The surface this nanobody covered was mostly helical, a stretch of aromatic and aliphatic side chains bordered by charged ones, with flexible-looking loops nearby. It belonged to an RNA polymerase sigma-70 factor of the ECF subfamily, from Thermoflavifilum. Every structure and outcome here came from computation, and none from experiment.

The target sequence was: MKVDEQQCRQWLPAIAAGSEEAYRALFLHVYTPLYRFALSIIKSHEAAEEIVSDVLLKVWQQRERLARIEQIRLYLYVAIKNTALNYQARASKNLLERLEDHPVEWISTSAGPEELFLTAEMQRRIQLAVQQLPPRCRVIYQLIREYGLKHKEVAELLGISQKTVEAQMGIALRKIAEALAPQMDKPVKPEAKQKTPGE

The starting nanobody was: QVQLQESGGGLVQAGGSLRLSCAASGRTSNIYLMAWFRQTPGKEREFVAAIGWSGGLTLYADSVKGRLTISRGNAKNTVSLQMNVLKPDDTAVYYCAATADYSSSVYWYWGQGTQVTVSS

Modelled complex:
């Protein structure tokens, strides 16, 4: 489940007008992805739930100001980041460093009809390849593929350039492709077979 | 996968009370949110209440505030919906729902539903 920017923006005018029904729709749409993101930062289920609750309460309280926001998805993820970092986060580390240091269960696939042809083995190989990525590559790849953020949104969330996001995503895709490719026939070092004359 | 089983539905007189329960089984460690929805024939399924899996956060539809209470059940992996001061308008099939991981994606899982009928 990913945060859909357009769907959330469609609810905002009604929320600003005081529609609790529209607010509940937004809440149900964003709760789980925001919770997963908070948990990746704070590592406590109780704290993650409290952080999401605080952020969603602020959406209601500030609903008139947010009625015309252009990037509500980014706003929500930034609000989670700021609330979580204030909630006992180490002051000397930014968000990227926190995510690099504490890789939680990050899942990088889609549930589309084409994905129904992936074997359990191929899914496991993809997960292993993602876990073997350099930490920065992994974080950026997962924010784009898992959370559905655009390159520009990831750049703003992490405080890095969009060019860096694009470069890291390119590196991630190449390394995943390499890890999934069939083994190329490499010259075998002859010493593996010649050490003993026992043939 | 997550399987959800509702119980506690039935016939009750207006003004009466009923307690619904939902037991989750399967990969319950991946549940993020539990909820109740209800549906009358010919209408769309409507939200009733939700609770965070950790038990601290609740959300209610306006039509049920103050009368219905969602809580974590005493048994492991259960949620309950206490229904008080029931009205004929509360007559519906009540569905338990959960958001949870499956493979590498998050899905809504649904129970089979339990009928609640409030006689006038």
């Amino acid at each position: 489940m990913k945060v859909d920017e357009q769907q959330c923006r469609q609810w905002l005018p009604a929320i600003a007008a005081g529609s609790e029904e529209a607010y509940r729709a937004l809440f149900l749409h964003v709760y789980t992805p925001l919770y997963r993101f908070a948990l990746s930062i704070i590592k406590s289920h109780e704290a993650a739930e409290e952080i999401v609750s605080d952020v969603l309460l602020k959406v209601w309280q500030q609903r008139e100001r947010l009625a015309r926001i252009e990037q509500i998805r980014l706003y929500l993820y930034v609000a989670i980041k700021n609330t979580a970092l204030n909630y006992q986060a180490r002051a000397s580390k930014n968000l990227l460093e926190r995510l690099e240091d504490h890789p939680v269960e990050w899942i990088s696939t889609s549930a589309g009809p084409e994905e129904l042809f992936l074997t359990a083995e191929m899914q496991r190989r993809i997960q292993l390849a993602v876990q073997q990525l350099p930490p920065r590559c992994r974080v950026i790849y997962q924010l784009i593929r898992e959370y559905g953020l655009k390159h520009k949104e990831v750049a703003e969330l992490l405080g890095i350039s969009q060019k860096t996001v694009e470069a890291q995503m390119g590196i991630a895709l190449r390394k995943i492709a390499e890890a999934l490719a069939p083994q190329m026939d490499k010259p075998v070092k002859p010493e593996a077979k010649q050490k003993t004359p026992g043939e | 996968q997550v399987q959800l089983q509702e119980s506690g539905g039935g016939l009750v007189q207006a003004g009466g009370s009923l307690r619904l329960s939902c037991a989750a089984s399967g990969r319950t460690s991946n549940i993020y949110l539990m909820a109740w929805f209800r549906q009358t024939p010919g209408k769309e399924r409507e939200f009733v209440a939700a609770i965070g899996w950790s038990g601290g956060l609740t959300l209610y539809a306006d039509s049920v505030k103050g009368r219905l209470t969602i809580s974590r059940g005493n048994a492991k992996n259960t949620v309950s919906l206490q229904m008080n001061v029931l009205k004929p308008d509360d007559t519906a099939v009540y569905y338990c729902a959960a958001t949870a991981d499956y493979s590498s994606s998050v899905y809504w899982y649904w129970g089979q539903g339990t009928q609640v009928t409030v006689s006038s």

Residues are numbered sequentially along each chain, without an antibody numbering scheme. Each trial edited the binder and was compared with the baseline, the best design up to that point.

We begin in CDR2 with G52->F, which was flagged as probably far looser than the baseline. The glycine had only grazed target Y31 and E49, and with phenylalanine the binder could not be placed reliably. A ring may simply have had no room where the backbone ran so close to the target.

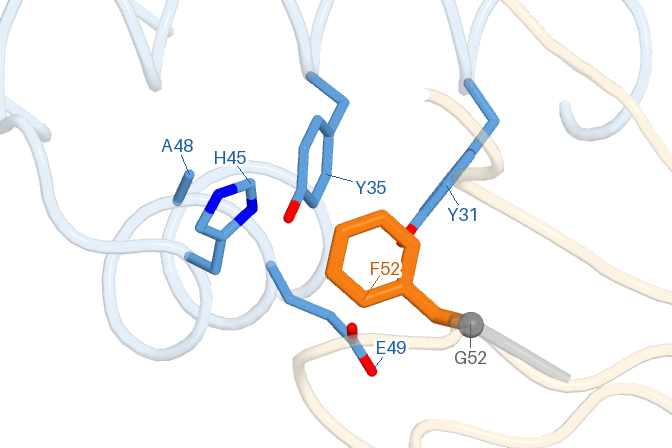
G52->F is laid onto the earlier pose near target Y31, Y35 and E49, with the old side chain gray, the new one orange and target residues blue. The close-ups each come from a single predicted structure, whose polar contacts are dashed; the text goes by what most predictions agree on, which may be fewer bonds.

Applied together, Y32->L in CDR1 and S105->Y in CDR3 were predicted to disfavor binding strongly. Binder Y32 had rested against target T32, Y35 and R36 and hydrogen-bonded to that arginine, while S105 had only brushed target T109 and S110. No dependable pose emerged. Losing the tyrosine or adding bulk in CDR3 could each have been responsible.

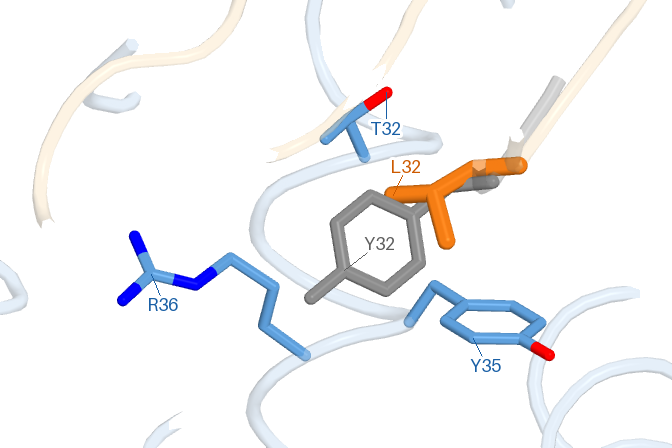
Y32->L is shown with target T32, Y35 and R36.

The binder with G52->A and Y107->F was a much weaker predicted hit than the baseline. Binder G52 had lain lightly against target Y31 and E49, and binder Y107 against target A111. Adding a methyl and removing a hydroxyl were small changes, yet the pose became uncertain, and the pairing left the cause unresolved.

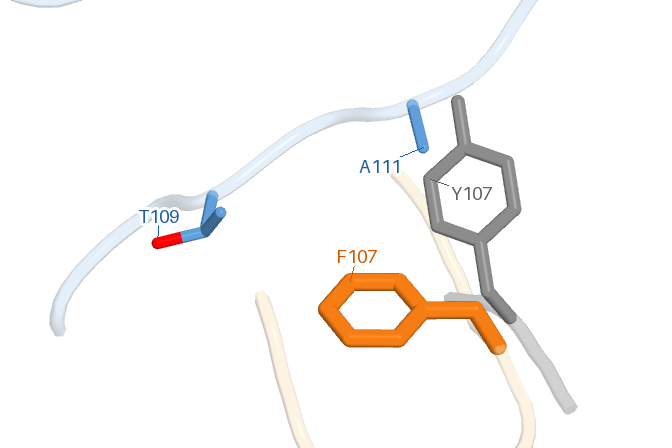
Y107->F is shown with target T109 and A111.

In silico, the affinity of the CDR3 variant S103->G improved over the baseline. Serine had skimmed target I107 and Q123, and glycine skimmed target Q127, so the contacts did not explain the gain. Glycine may have let the loop bend more comfortably. This design became the baseline.

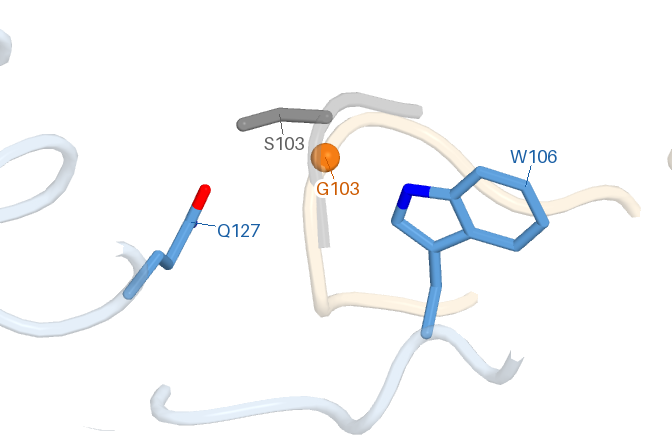
S103->G is shown near target W106 and Q127, with the old binder laid onto the new pose.

Also in CDR3, D101->F was flagged as probably much looser. The aspartate had formed a salt bridge with target R36. Phenylalanine could not supply the negative charge, which plausibly explains why no convincing complex was found.

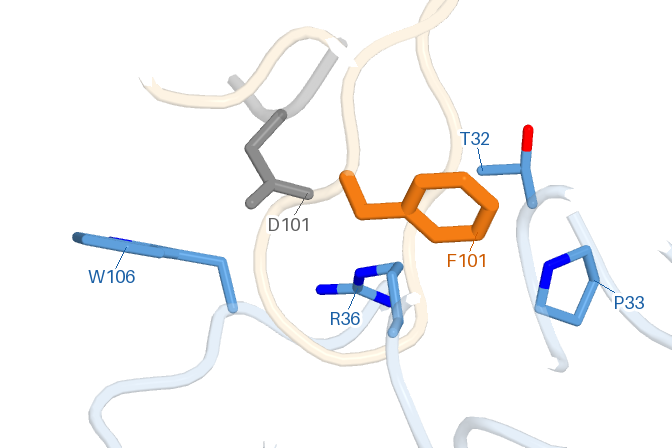
D101->F is laid onto the earlier pose near target T32, P33 and R36.

Applied alone, Y32->V disfavored binding in the prediction. Valine lay against target Y31, T32 and Y35, but the tyrosine's packing and hydrogen bond with target R36 were gone. The pose moved, and binder L59 lost touch with target L28. A short side chain apparently could not span this patch as tyrosine had.

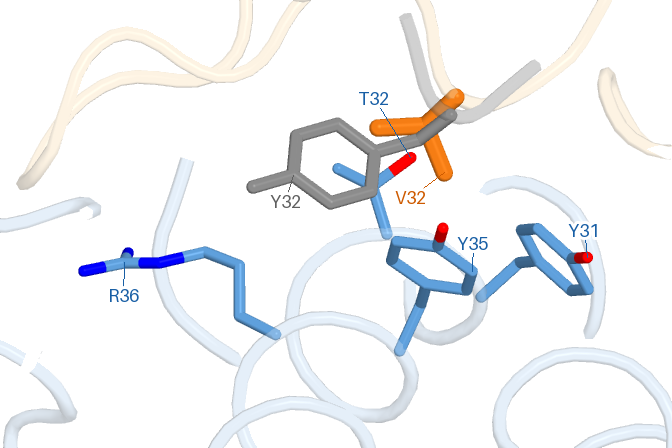
Y32->V is shown with target Y31, T32, Y35 and R36.

The binder carrying D101->I was a far weaker computed hit. Isoleucine removed the salt bridge to target R36, and again there was no trustworthy pose. An aliphatic group seemed no better a partner for the arginine than an aromatic one.

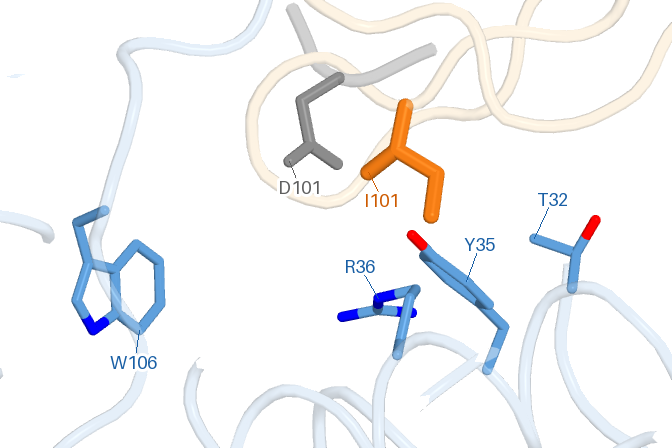
D101->I is shown with target T32, Y35 and R36.

With L57->D in CDR2 and Y102->L in CDR3, modelled affinity declined sharply. Binder L57 had nestled against target F27, Y31 and E49, and Y102 against target K195. The variant found no settled position. A carboxylate among aromatic rings and beside a glutamate was a likely liability, although the trial did not separate the edits.

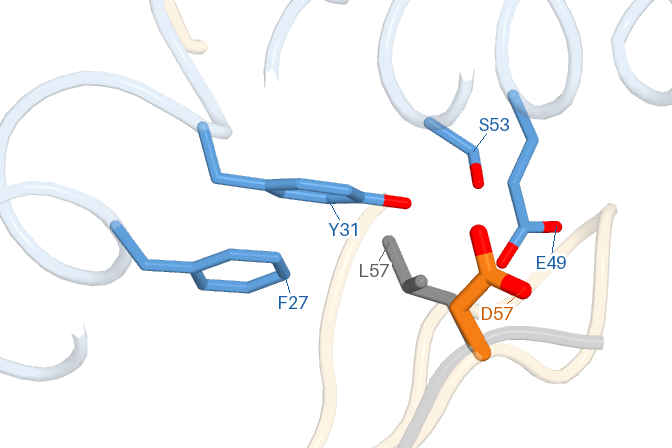
L57->D is laid onto the earlier pose near target F27, Y31, E49 and S53.

Next came G52->R, flagged as probably far looser than the baseline. Arginine might have paired with target E49, which the glycine had just reached, but the model could not dock it with confidence. As with phenylalanine, crowding was a reasonable inference.

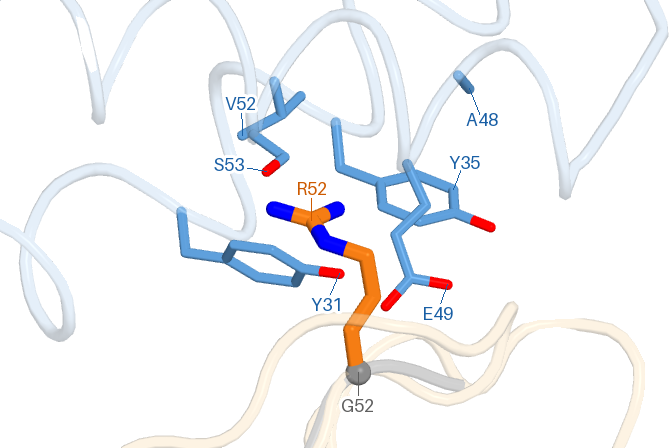
G52->R is laid onto the earlier pose near target Y31, E49 and V52.

Applied to the baseline, T99->N in CDR3 was predicted to favor binding. Asparagine kept the hydrogen bond to target T32 while giving up threonine's packing there. Elsewhere, binder N30 met target I107, W53 met target Y35, and Y102 met target S110. The amide may have held its partner while letting the loops settle more closely. The edit was carried forward.

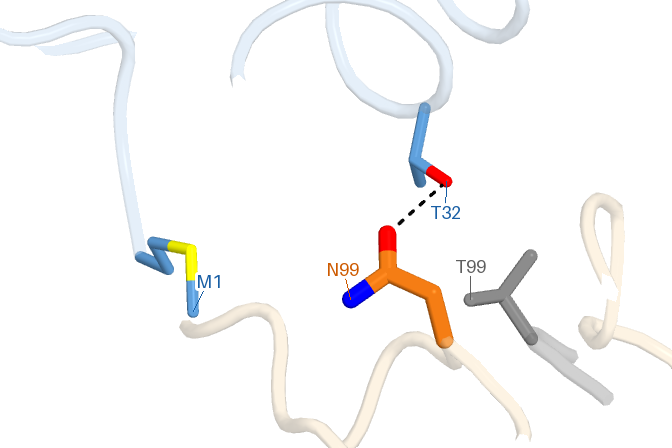
T99->N is shown with target M1 and T32.

The binder with G55->A in CDR2 was a much weaker predicted hit. Glycine had hardly reached target E49, whereas alanine pressed against it and made a backbone hydrogen bond. The pose shifted, however. Although binder S54, G56 and D62 gained contacts, W53 came off target Y35 and H45, and N30 came off target I107. Those losses presumably outweighed the gains, so a local improvement could mislead.

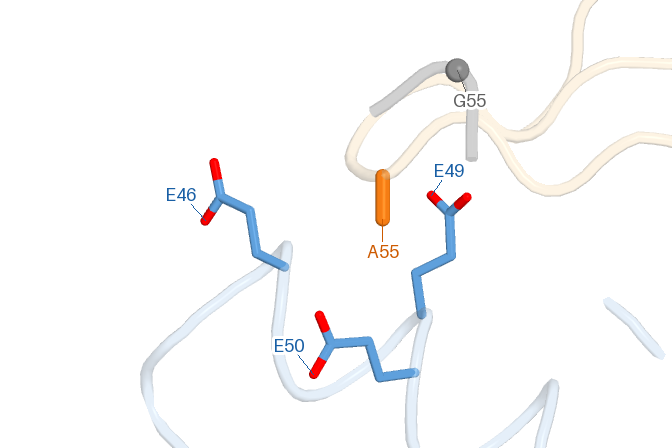
G55->A is shown near target E46, E49 and E50, with the old binder laid onto the new pose.

In silico, the affinity of the D101->L variant fell steeply. The aspartate had both leaned on target R36 and paired with its charge. Leucine is similar in shape but uncharged, so the lack of a reliable pose pointed toward charge as the important feature.

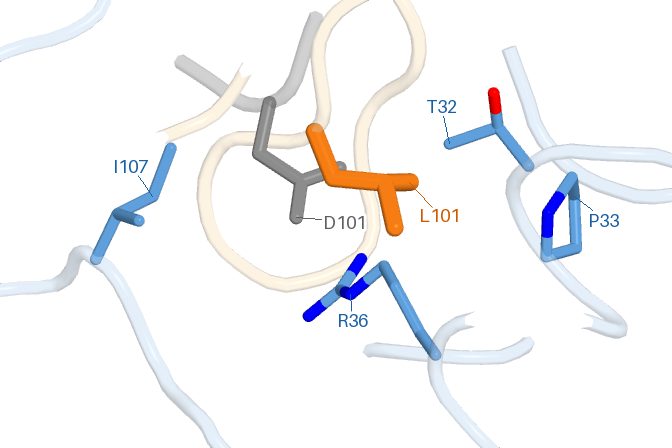
D101->L is laid onto the earlier pose near target T32, P33 and R36.

N99->G was flagged as probably much looser. It removed the side chain that hydrogen-bonded to target T32, and the binder's placement became uncertain. Threonine and asparagine had both offered that bond, suggesting that the site needed a polar partner, though extra loop flexibility could also have hurt.

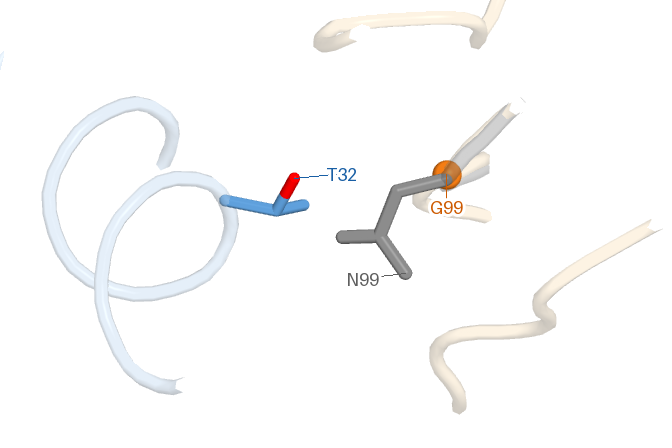
N99->G is laid onto the earlier pose beside target T32.

Applied together, W53->R in CDR2 and N99->L heavily disfavored computed binding. The tryptophan had lain against target Y35 and H45, with a backbone hydrogen bond to target E49, and the asparagine had bonded to target T32. No credible pose remained. An aromatic surface and a polar partner were lost at once, so neither edit could be singled out.

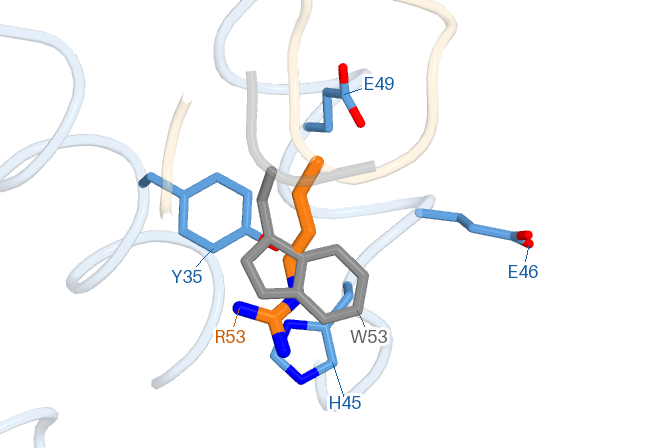
W53->R is shown with target Y35, H45, E46 and E49.

The binder with G103->K was a far weaker hit by prediction. Glycine had lightly touched target I107, S110, G112, E115 and E146, but lysine made no lasting contact, despite those glutamates. The binder moved, and Y32 gained a hydrogen bond to target R36, while W53 left target Y35 and H45 and N30 left target I107. Since glycine had also outdone serine, this position appeared to prefer smallness or flexibility.

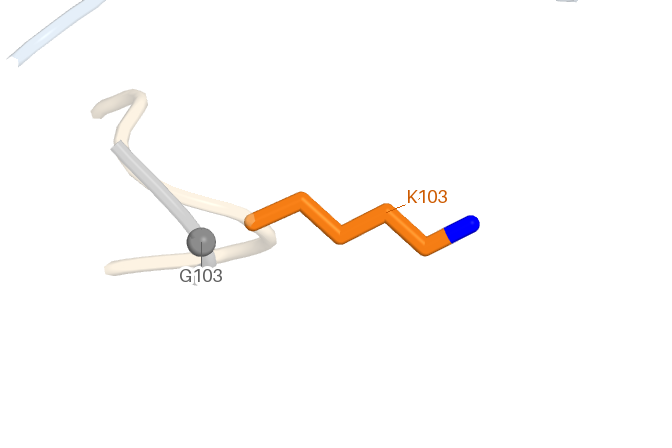
G103->K is shown with the old binder laid onto the new pose and no target residue close enough to draw.

With W53->Y and S54->T in CDR2, modelled affinity improved over the baseline. Tyrosine preserved the packing against target Y35 and H45 and the backbone bond to target E49, and added a backbone bond to target Y31. Threonine retained serine's hydrogen bonds to target E49 and now also rested on target H45, E46 and E49. Binder L33 reached target L28 as well. The pair seemed to refine the fit while keeping the same chemistry, and both edits entered the baseline with the credit shared.

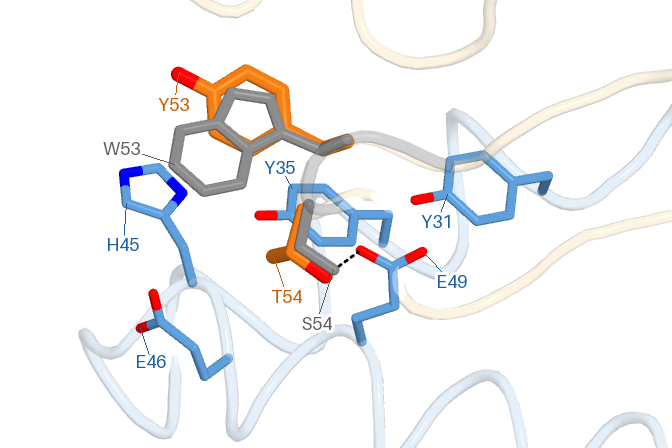
W53->Y and S54->T are shown with target Y31, Y35, H45, E46 and E49.

S104->L in CDR3 was flagged as probably indistinguishable from the baseline. Serine had glanced off target M1, K2 and E115, and leucine did likewise with target K2, T109, R145 and E146. There was apparently no pocket to reward the hydrophobic group, and serine stayed.

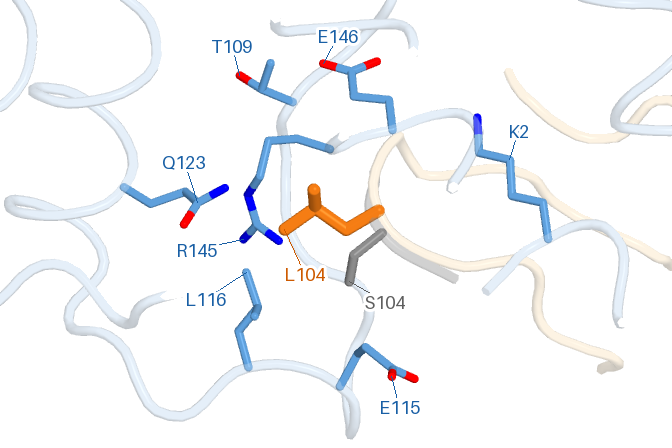
S104->L is shown near target K2, T109, E115, R145 and E146.

Applied to this newer baseline, D101->L was predicted to disfavor binding strongly. The aspartate had been lying against target T32 and R36 and forming its salt bridge with the latter. Without it the pose was again unreliable, so the revised CDR2 had evidently not made that charge dispensable.

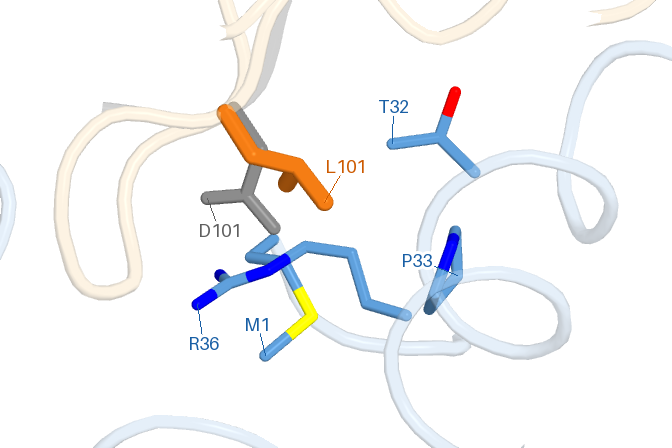
D101->L is laid onto the earlier pose near target M1, T32, P33 and R36.

The best design overall therefore combined W53->Y, S54->T, T99->N and S103->G. It was predicted to bind far better than the start, with a confidently modelled interface.

Its sequence was: QVQLQESGGGLVQAGGSLRLSCAASGRTSNIYLMAWFRQTPGKEREFVAAIGYTGGLTLYADSVKGRLTISRGNAKNTVSLQMNVLKPDDTAVYYCAANADYGSSVYWYWGQGTQVTVSS

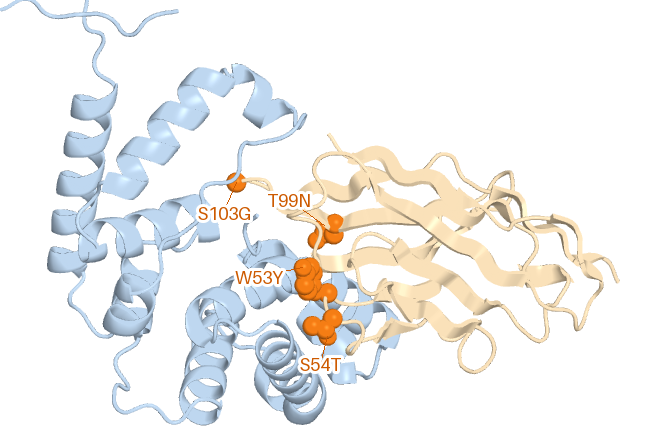
The whole final complex is shown with the target pale blue, the binder pale orange and the side chains that differ from the start as orange spheres.

So what did this target want? Most clearly, the predictions favored an aspartate at binder position 101 facing target R36, a small polar side chain at 99, preferably asparagine, bonding to target T32, and tyrosine at 32 spanning target T32, Y35 and R36. In CDR2 they favored an aromatic residue at 53 against target Y35 and H45, together with a hydroxyl at 54 for target E49, with tyrosine and threonine the best pair tried.

Binder L33, F47, L57, L59 and W108 covered the hydrophobic patch around target F27, L28 and Y31, while binder D62 and K65 paired with target R24 and E20, although none of these was tested alone. The predictions also favored glycine at binder positions 52, 55 and 103. They argued against enlarging those glycines, making 101 hydrophobic, removing the polar side chain at 99, or buying a new contact at the cost of displacing the aromatic residue at 53.